The target is a tetratricopeptide repeat protein from Methanomicrobiales, or possibly one domain of it: MQKKIMSISPDAQYFFRLALDAEAGENPQSVLEYFDRAIAMEPAYASAWNEKANFLDQMGELDMALVCYDRALTIDPNAAEAWFNKGLTLKKMGRDEDAVSCINRGIELAIG

The starting binder is a nanobody of 112 residues: EVQLVESGGGLVQAGGSLRLSCVASGITISTHVMAWYRQPPGNERDWVATIPSDGTEYADSVKGRFTVSRDNAKNTLYLQMNSLEPEDTATYYCWDTMYDIWGQGTLVTVSS

Predicted complex (target, then binder):
């Protein structure tokens, strides 16, 4: 069977969707667990790392969000949204020069 | 310092059993989604099993033969491998998905 989108396993995609659906109202631990189950099955699931990082940022876990953005960017260095989001997190942390660098990179990739 | 250290690997005849351990230090893994991966010689890392906070998931190739468990008092994750086959030969890694930390691996060699 040939996948049209990516080589991401259907089970990993299922947990990723559960995580996204759960963000609206569930316990933050449950949301993180769903992301982690998707990632555990597919470590190269850049979208899951990026969205986990976004959620961690919303919860104030900024250091952990950076870890997850960096993983997403290791997988897909051209992910404009991950660069931009990492930059926003860095700005919240007061790391302004690093933040501008990441944001500019994200803009560069989006235009390009 | 945060570390995961695998142990228990070795040479075993086909049909035999081994139990691998993954001891965590510097972090508490009791609520983390943990995973076992393996890398056969000359190949990419393959997912073996995931241990979320509740339940377990296994790759089809190991279902019924491998069992994962954890001992939270010892901050340790286990992989019990039964009915081993030569195709199970690999370096086995544990992974903490929350912190994105991998162990250094333990080699399992299954001879005919």
């Amino acid at each position: 069977m040939q996948k049209k989108i990516m080589s991401i396993s259907p089970d990993a995609q299922y947990f990723f969707r559960l995580a996204l659906d759960a963000e609206a109202g569930e316990n933050p631990q449950s949301v993180l667990e769903y992301f982690d189950r998707a990632i555990a099955m597919e470590p190269a699931y850049a979208s899951a790392w990026n969205e986990k990082a976004n959620f961690l940022d919303q919860m104030g876990e900024l250091d952990m969000a950076l870890v997850c953005y960096d993983r997403a960017l290791t997988i897909d260095p051209n992910a404009a949204e991950a660069w931009f989001n990492k930059g926003l997190t860095l700005k919240k942390m007061g790391r302004d020069e690093d933040a501008v660098s990441c944001i500019n990179r994200g803009i560069e990739l989006a235009i390009g | 310092e945060v570390q995961l250290v695998e142990s228990g690997g070795g040479l075993v005849q086909a049909g035999g059993s081994l139990r691998l351990s993954c001891v965590a230090s510097g972090i508490t893994i009791s609520t983390h989604v943990m995973a076992w991966y393996r890398q056969p010689p000359g190949n990419e890392r393959d997912w073996v099993a995931t241990i979320p906070s509740d339940g377990t998931e296994y790759a089809d190739s190991v279902k019924g033969r491998f069992t994962v468990s954890r001992d939270n008092a010892k901050n340790t994750l286990y992989l019990q491998m039964n009915s081993l086959e030569p195709e199970d030969t690999a370096t086995y890694y544990c992974w903490d998905t929350m912190y994105d930390i991998w162990g250094q691996g333990t080699l399992v060699t299954v001879s005919s």

The site is mostly helical. It mixes charged target residues (E33, D36, R37, K52, R71) with nonpolar ones (F15, I39, A40, M41, P43, W49, M64). The nanobody meets it with its three binding loops, CDR1 to CDR3, and with its framework: binder Y37 hydrogen-bonds to the backbone of target A40, and binder W47 rests on target M41. Numbering runs sequentially along each chain and follows no antibody scheme.

Every structure and outcome here comes from computation rather than measurement. Each candidate alters the running best, which at first is the starting nanobody.

Q: Would swapping the running best for the P52Y candidate improve predicted binding?

A: No, it is a large setback. In CDR2, P52 lies against target E33 and R37, and with tyrosine there the nanobody has no reliable placement. The aromatic ring probably needs more room than this spot offers.

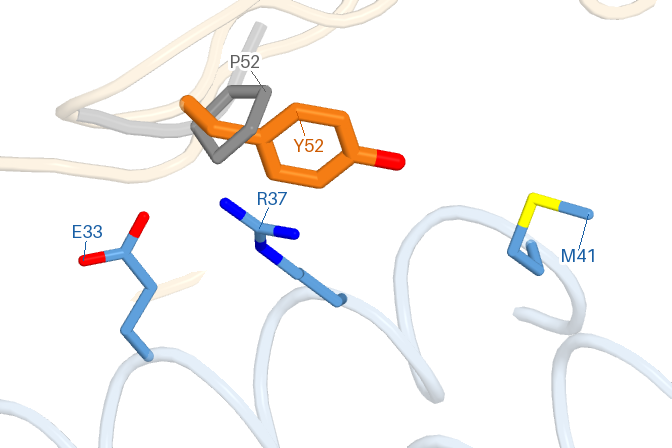
P52Y beside target E33, R37 and M41, with the old side chain gray, the new one orange and target residues blue. Each close-up shows one of several predicted models, with close polar atoms joined by dashes; only those that persist from model to model count as bonds in the text.

Q: Is the V33I candidate predicted to bind more tightly than the running best?

A: No, predicted binding is far weaker. V33 in CDR1 nestles against target E33, D36 and R37. Isoleucine adds just one carbon, yet no convincing complex emerges, which suggests a close fit around the valine.

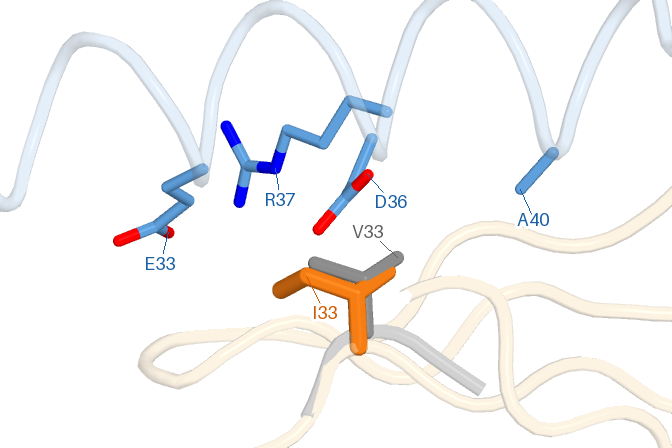
V33I among target E33, D36, R37 and A40.

Q: Is the combination of P52A, E57D, M98Y and D100Q a gain, a loss or neutral for binding?

A: A predicted gain, and it becomes the running best. In CDR2, A52 still touches target R37 but leaves E33. The shorter D57 keeps the salt bridge to target R37 and the contact with F15, and adds M41. In CDR3, Y98 only grazes the target, as methionine does, while Q100 stays on target W49 and trades a salt bridge with R71 for a hydrogen bond.

Unchanged binder residues respond too. D54 gains a salt bridge to target R37, though it also nears the like-charged E33. Binder T97 gains a hydrogen bond to target D36 and leaves A40, and binder W95 loses touch with target P43 and W49. No single substitution can take the credit.

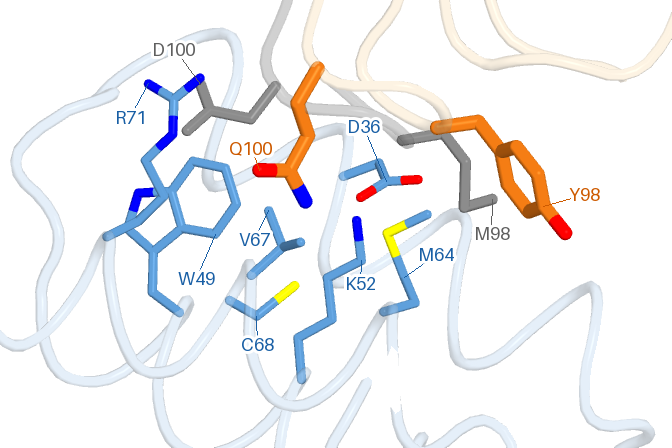
D100Q and M98Y with target residues including W49, K52, M64 and R71.

Q: What do S53D, D57G, T97R and Q100K together do to complex formation?

A: It is predicted to be strongly disfavoured, with no dependable binding mode. In the running best, S53 hydrogen-bonds to target E33, D57 pairs with target R37, and T97 and Q100 hydrogen-bond to target D36 and R71. Putting like charges near E33 and R71, removing a salt bridge and crowding position 97 could each contribute.

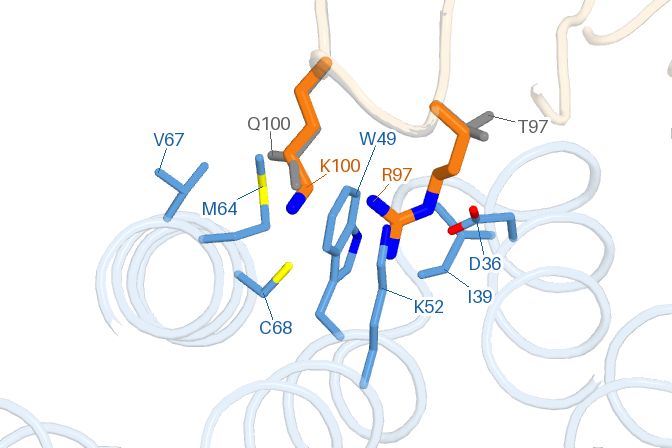
T97R and Q100K laid onto the earlier pose, near target D36, W49 and K52.

Q: Would taking Y98F in place of the running best improve the design?

A: No, it is a lateral change in predicted binding, so Y98 stays. Either ring only brushes target M64, and the hydroxyl appears to contribute little in this design.

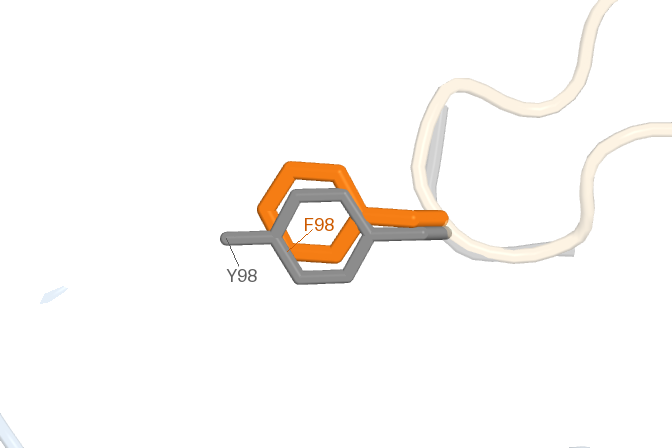
Y98F, with no target residue near enough to be drawn.

Q: Does A52Y tighten the modelled binding?

A: No, modelled binding is much weaker. Alanine sits against target R37, whereas tyrosine leaves the nanobody without a trustworthy pose. The revised CDR2 seems no roomier here than the original.

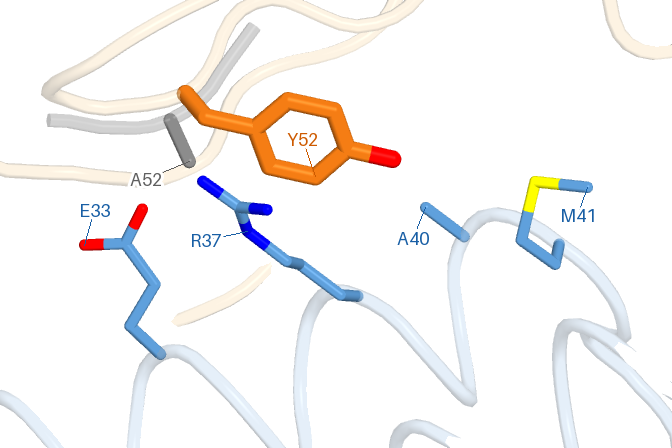
A52Y beside target E33, R37, A40 and M41.

Q: Which label fits the candidate with A52P, S53P, D57I and Q100W: gain, loss or neutral?

A: A large predicted loss, with no clear docking position. Proline at 53 lacks the backbone NH and hydroxyl that serine can offer target E33, and isoleucine at 57 cannot form a salt bridge with target R37. Tryptophan adds bulk where Q100 meets target W49 and R71. The starting design accommodates P52, but the blame cannot be divided.

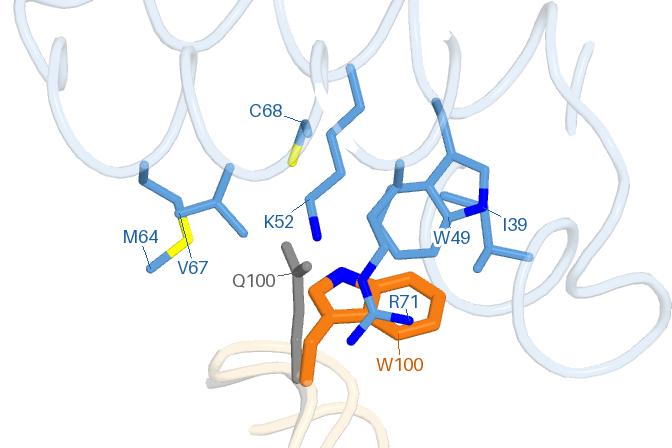
Q100W superimposed on the earlier pose, with target W49, M64 and R71.

Q: How does T97I affect complex formation?

A: Complex formation is predicted to be favoured, and I97 joins the running best. This CDR3 position gives up its hydrogen bond to target D36 but still lies against that residue and now reaches A40. Binder W95 also regains contact with target P43. Nonpolar packing apparently outweighs the lost hydrogen bond.

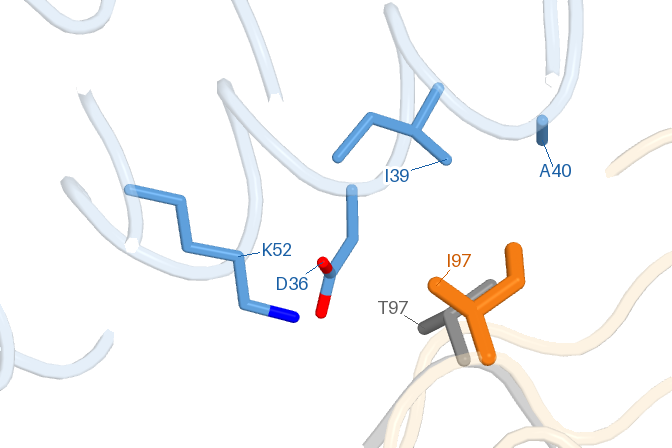
T97I with target D36, I39, A40 and K52.

Q: Would a candidate carrying V33A, G55S, T56R and D57S improve on the running best?

A: No, the prediction is a major setback, with no credible arrangement of the complex. Alanine trims the valine that meets target E33 and D36, and serine at 57 removes a charge partner of target R37. Binder G55 and T56 only skim that arginine, though a new arginine at 56 might repel it. These effects are not separated.

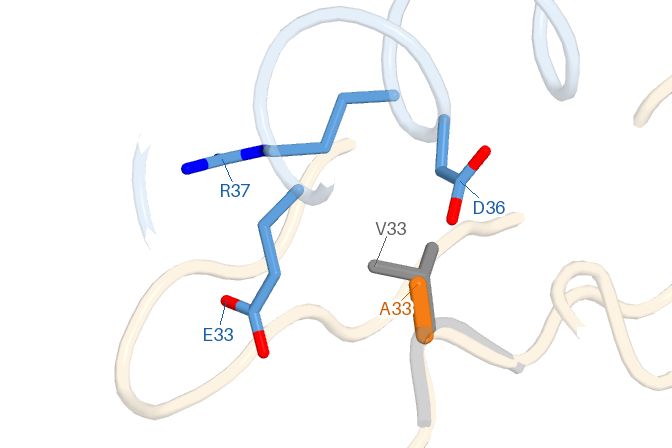
V33A placed on the earlier pose, beside target E33, D36 and R37.

Q: Is the G55E candidate expected to hold the target more tightly?

A: No, binding is expected to be far weaker, and the pose becomes uncertain. G55 in CDR2 hardly meets target R37, so its contacts do not explain the result. Glutamate could in principle pair with arginine, but the loop may need a backbone shape that glycine adopts more easily.

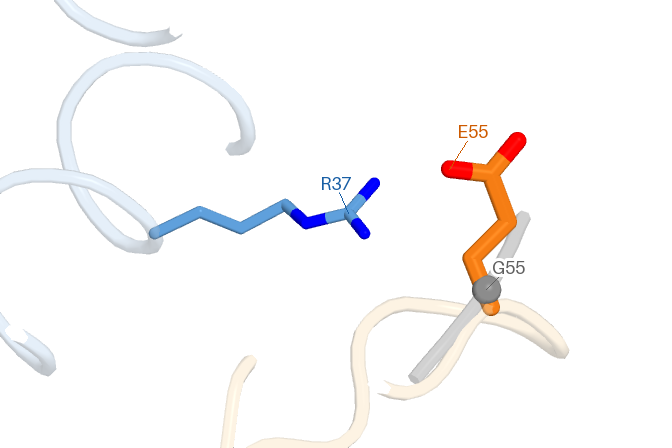
G55E laid onto the earlier pose, near target R37.

Q: Do V33T, T50S, T56S and I97L add up to a gain, a loss or no change?

A: A heavy predicted loss, with no reliable placement. Binder V33 rests on target E33 and D36, T50 on target A40, and I97 on target D36 and A40, while T56 is peripheral. Each substitution looks conservative, but several small changes in shape and polarity may together spoil a close fit.

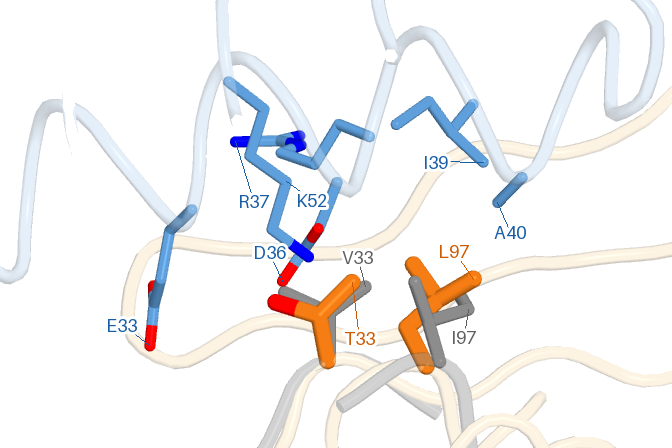
I97L and V33T on the earlier pose, with target E33, D36, R37 and A40.

Q: What is the effect of W95V on complex formation?

A: It is predicted to be strongly favoured, and V95 is carried forward. W95 in CDR3 touches target I39, P43 and W49, whereas valine makes no lasting target contact. Meanwhile binder Y98 settles against target K52, and binder T50 leaves target A40. The contacts alone do not explain so large a gain. Perhaps removing the bulky ring lets the rest of CDR3 sit more comfortably.

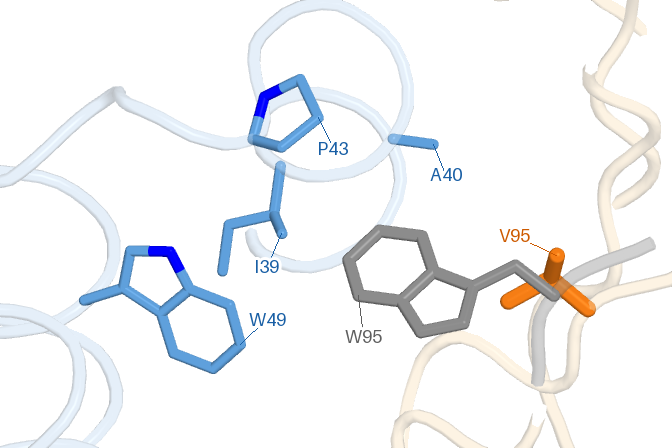
W95V with target I39, A40, P43 and W49.

Q: Would adopting A52L give a better predicted binder?

A: No, it is a severe setback. The contact between alanine and target R37 gives way to a complex with no well-defined pose. Since leucine fares like tyrosine, size is a likelier problem than aromatic character.

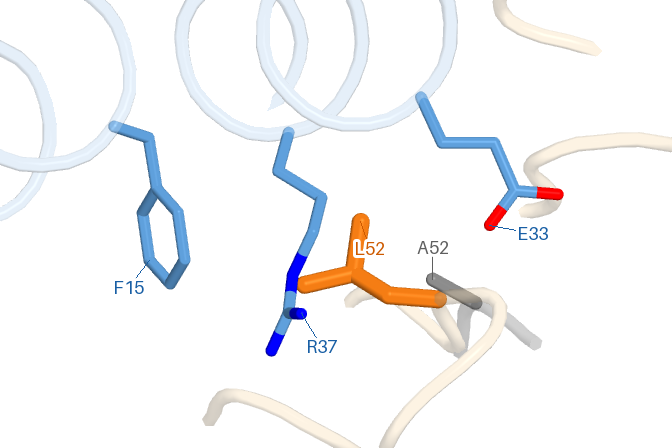
A52L superimposed on the earlier pose, near target F15, E33 and R37.

Q: Does T31S strengthen the computed binding?

A: No, computed binding is essentially unchanged, and T31 stays. Both residues at this CDR1 position make a backbone hydrogen bond with target Q29, which plausibly explains why threonine's extra methyl group matters little.

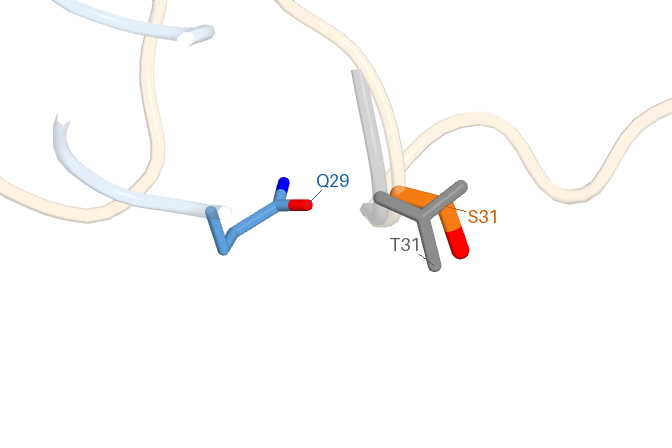
T31S beside target Q29.

Q: Is the candidate with A52D, I97T, Y98M and Q100D a gain, a loss or neutral?

A: A large predicted loss, with no convincing pose. In the running best, I97 covers target D36 and A40, Y98 lies on target K52 and M64, and Q100 rests against target W49 and R71. All three revert to their starting residues, while aspartate brings bulk and charge to position 52, by target R37. Either the reversions or the aspartate, or both, could be responsible.

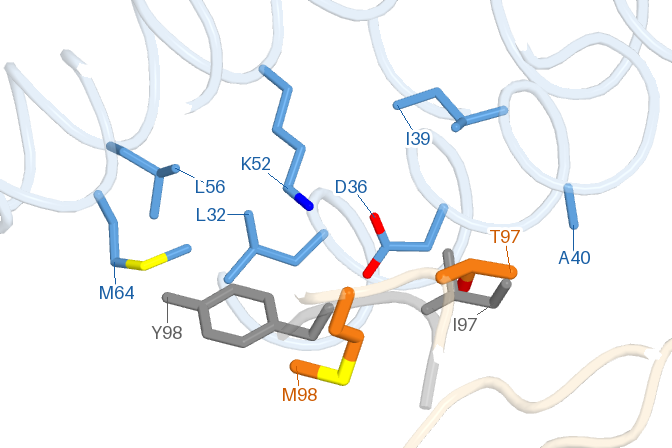
I97T and Y98M with target residues including D36, A40, K52 and M64.

Q: How does complex formation respond to V33T, D57S, Y98L and Q100K?

A: It is predicted to be strongly disfavoured, and no dependable pose emerges. Threonine makes position 33 polar where valine meets target E33, D36 and R37. Serine removes the salt bridge from 57 to target R37, leucine replaces the ring on target K52 and M64, and lysine brings positive charge toward target R71. Any of these may matter.

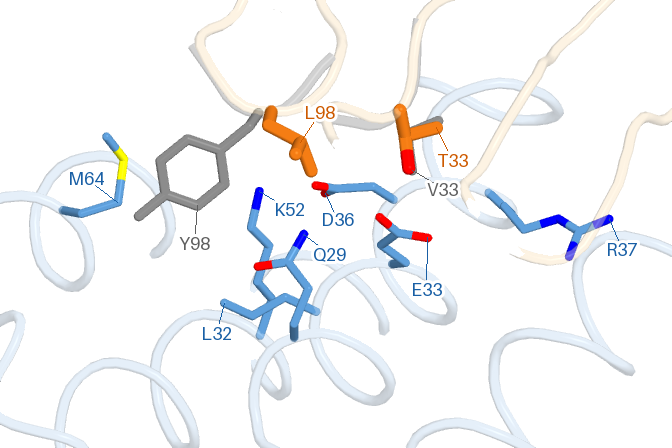
Y98L and V33T on the earlier pose, with target E33, D36, R37, K52 and M64.

Q: With I97 and V95 in place, would A52Y improve the running best?

A: No, it is again a large predicted setback. Alanine fits against target R37, and the tyrosine candidate cannot be placed with confidence. The changes in CDR3 apparently do not make room in CDR2.

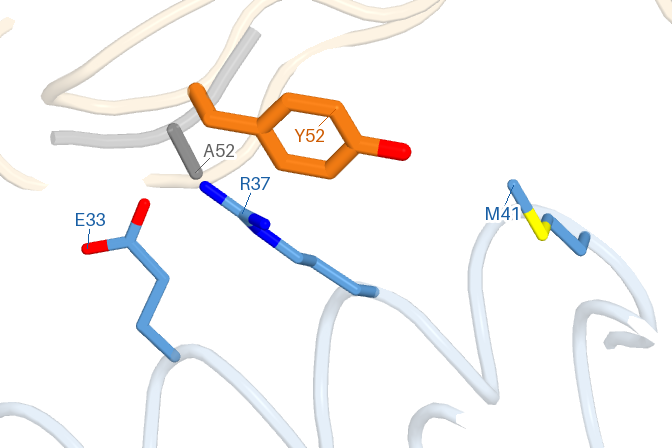
A52Y with target E33, R37 and M41.

Q: Is the D54Y candidate predicted to bind more tightly than the running best?

A: No, predicted binding is far weaker, with no reliable binding mode. D54 in CDR2 sits near the like-charged target E33 but forms a salt bridge with target R37. Tyrosine removes both the repulsion and the attraction. The salt bridge may be worth more, or the ring may simply not fit.

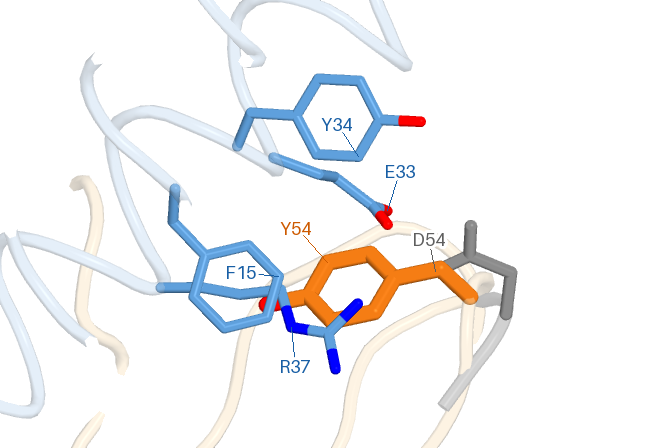
D54Y laid onto the earlier pose, among target F15, E33, Y34 and R37.

The best design overall carries P52A, E57D, W95V, T97I, M98Y and D100Q. It is predicted to bind far better than the start, and its interface is modelled with confidence.

Its sequence is: EVQLVESGGGLVQAGGSLRLSCVASGITISTHVMAWYRQPPGNERDWVATIASDGTDYADSVKGRFTVSRDNAKNTLYLQMNSLEPEDTATYYCVDIYYQIWGQGTLVTVSS

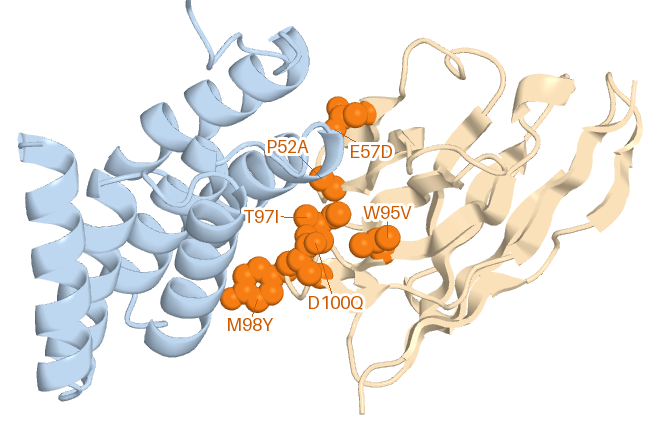
The whole final complex, with the target pale blue, the binder pale orange and side chains that differ from the start as orange spheres.

Around target E33 and R37, the predictions favour compact binder residues: valine at 33, alanine at 52, glycine at 55, and serine at 53 to hydrogen-bond with E33. Aspartates at binder positions 54 and 57 pair with target R37, though the support for S53 and D57 comes only from contacts and combined substitutions. Binder position 31 accepts threonine or serine.

Around target A40, the favoured surface is largely nonpolar, with binder I97 alongside framework Y37 and W47, which no candidate varies. Valine is strongly preferred to tryptophan at binder position 95, despite touching less. Binder Y98 and Y99 cover target M64, and Q100 lies against target W49 and R71. Phenylalanine does about as well at 98 in the earlier design where it is tried.

The predictions argue most clearly against bulky residues at binder position 52, isoleucine at 33, tyrosine at 54 and glutamate at 55. More tentatively, they discourage removing the acid at 57 or placing lysine at 100, near target R71.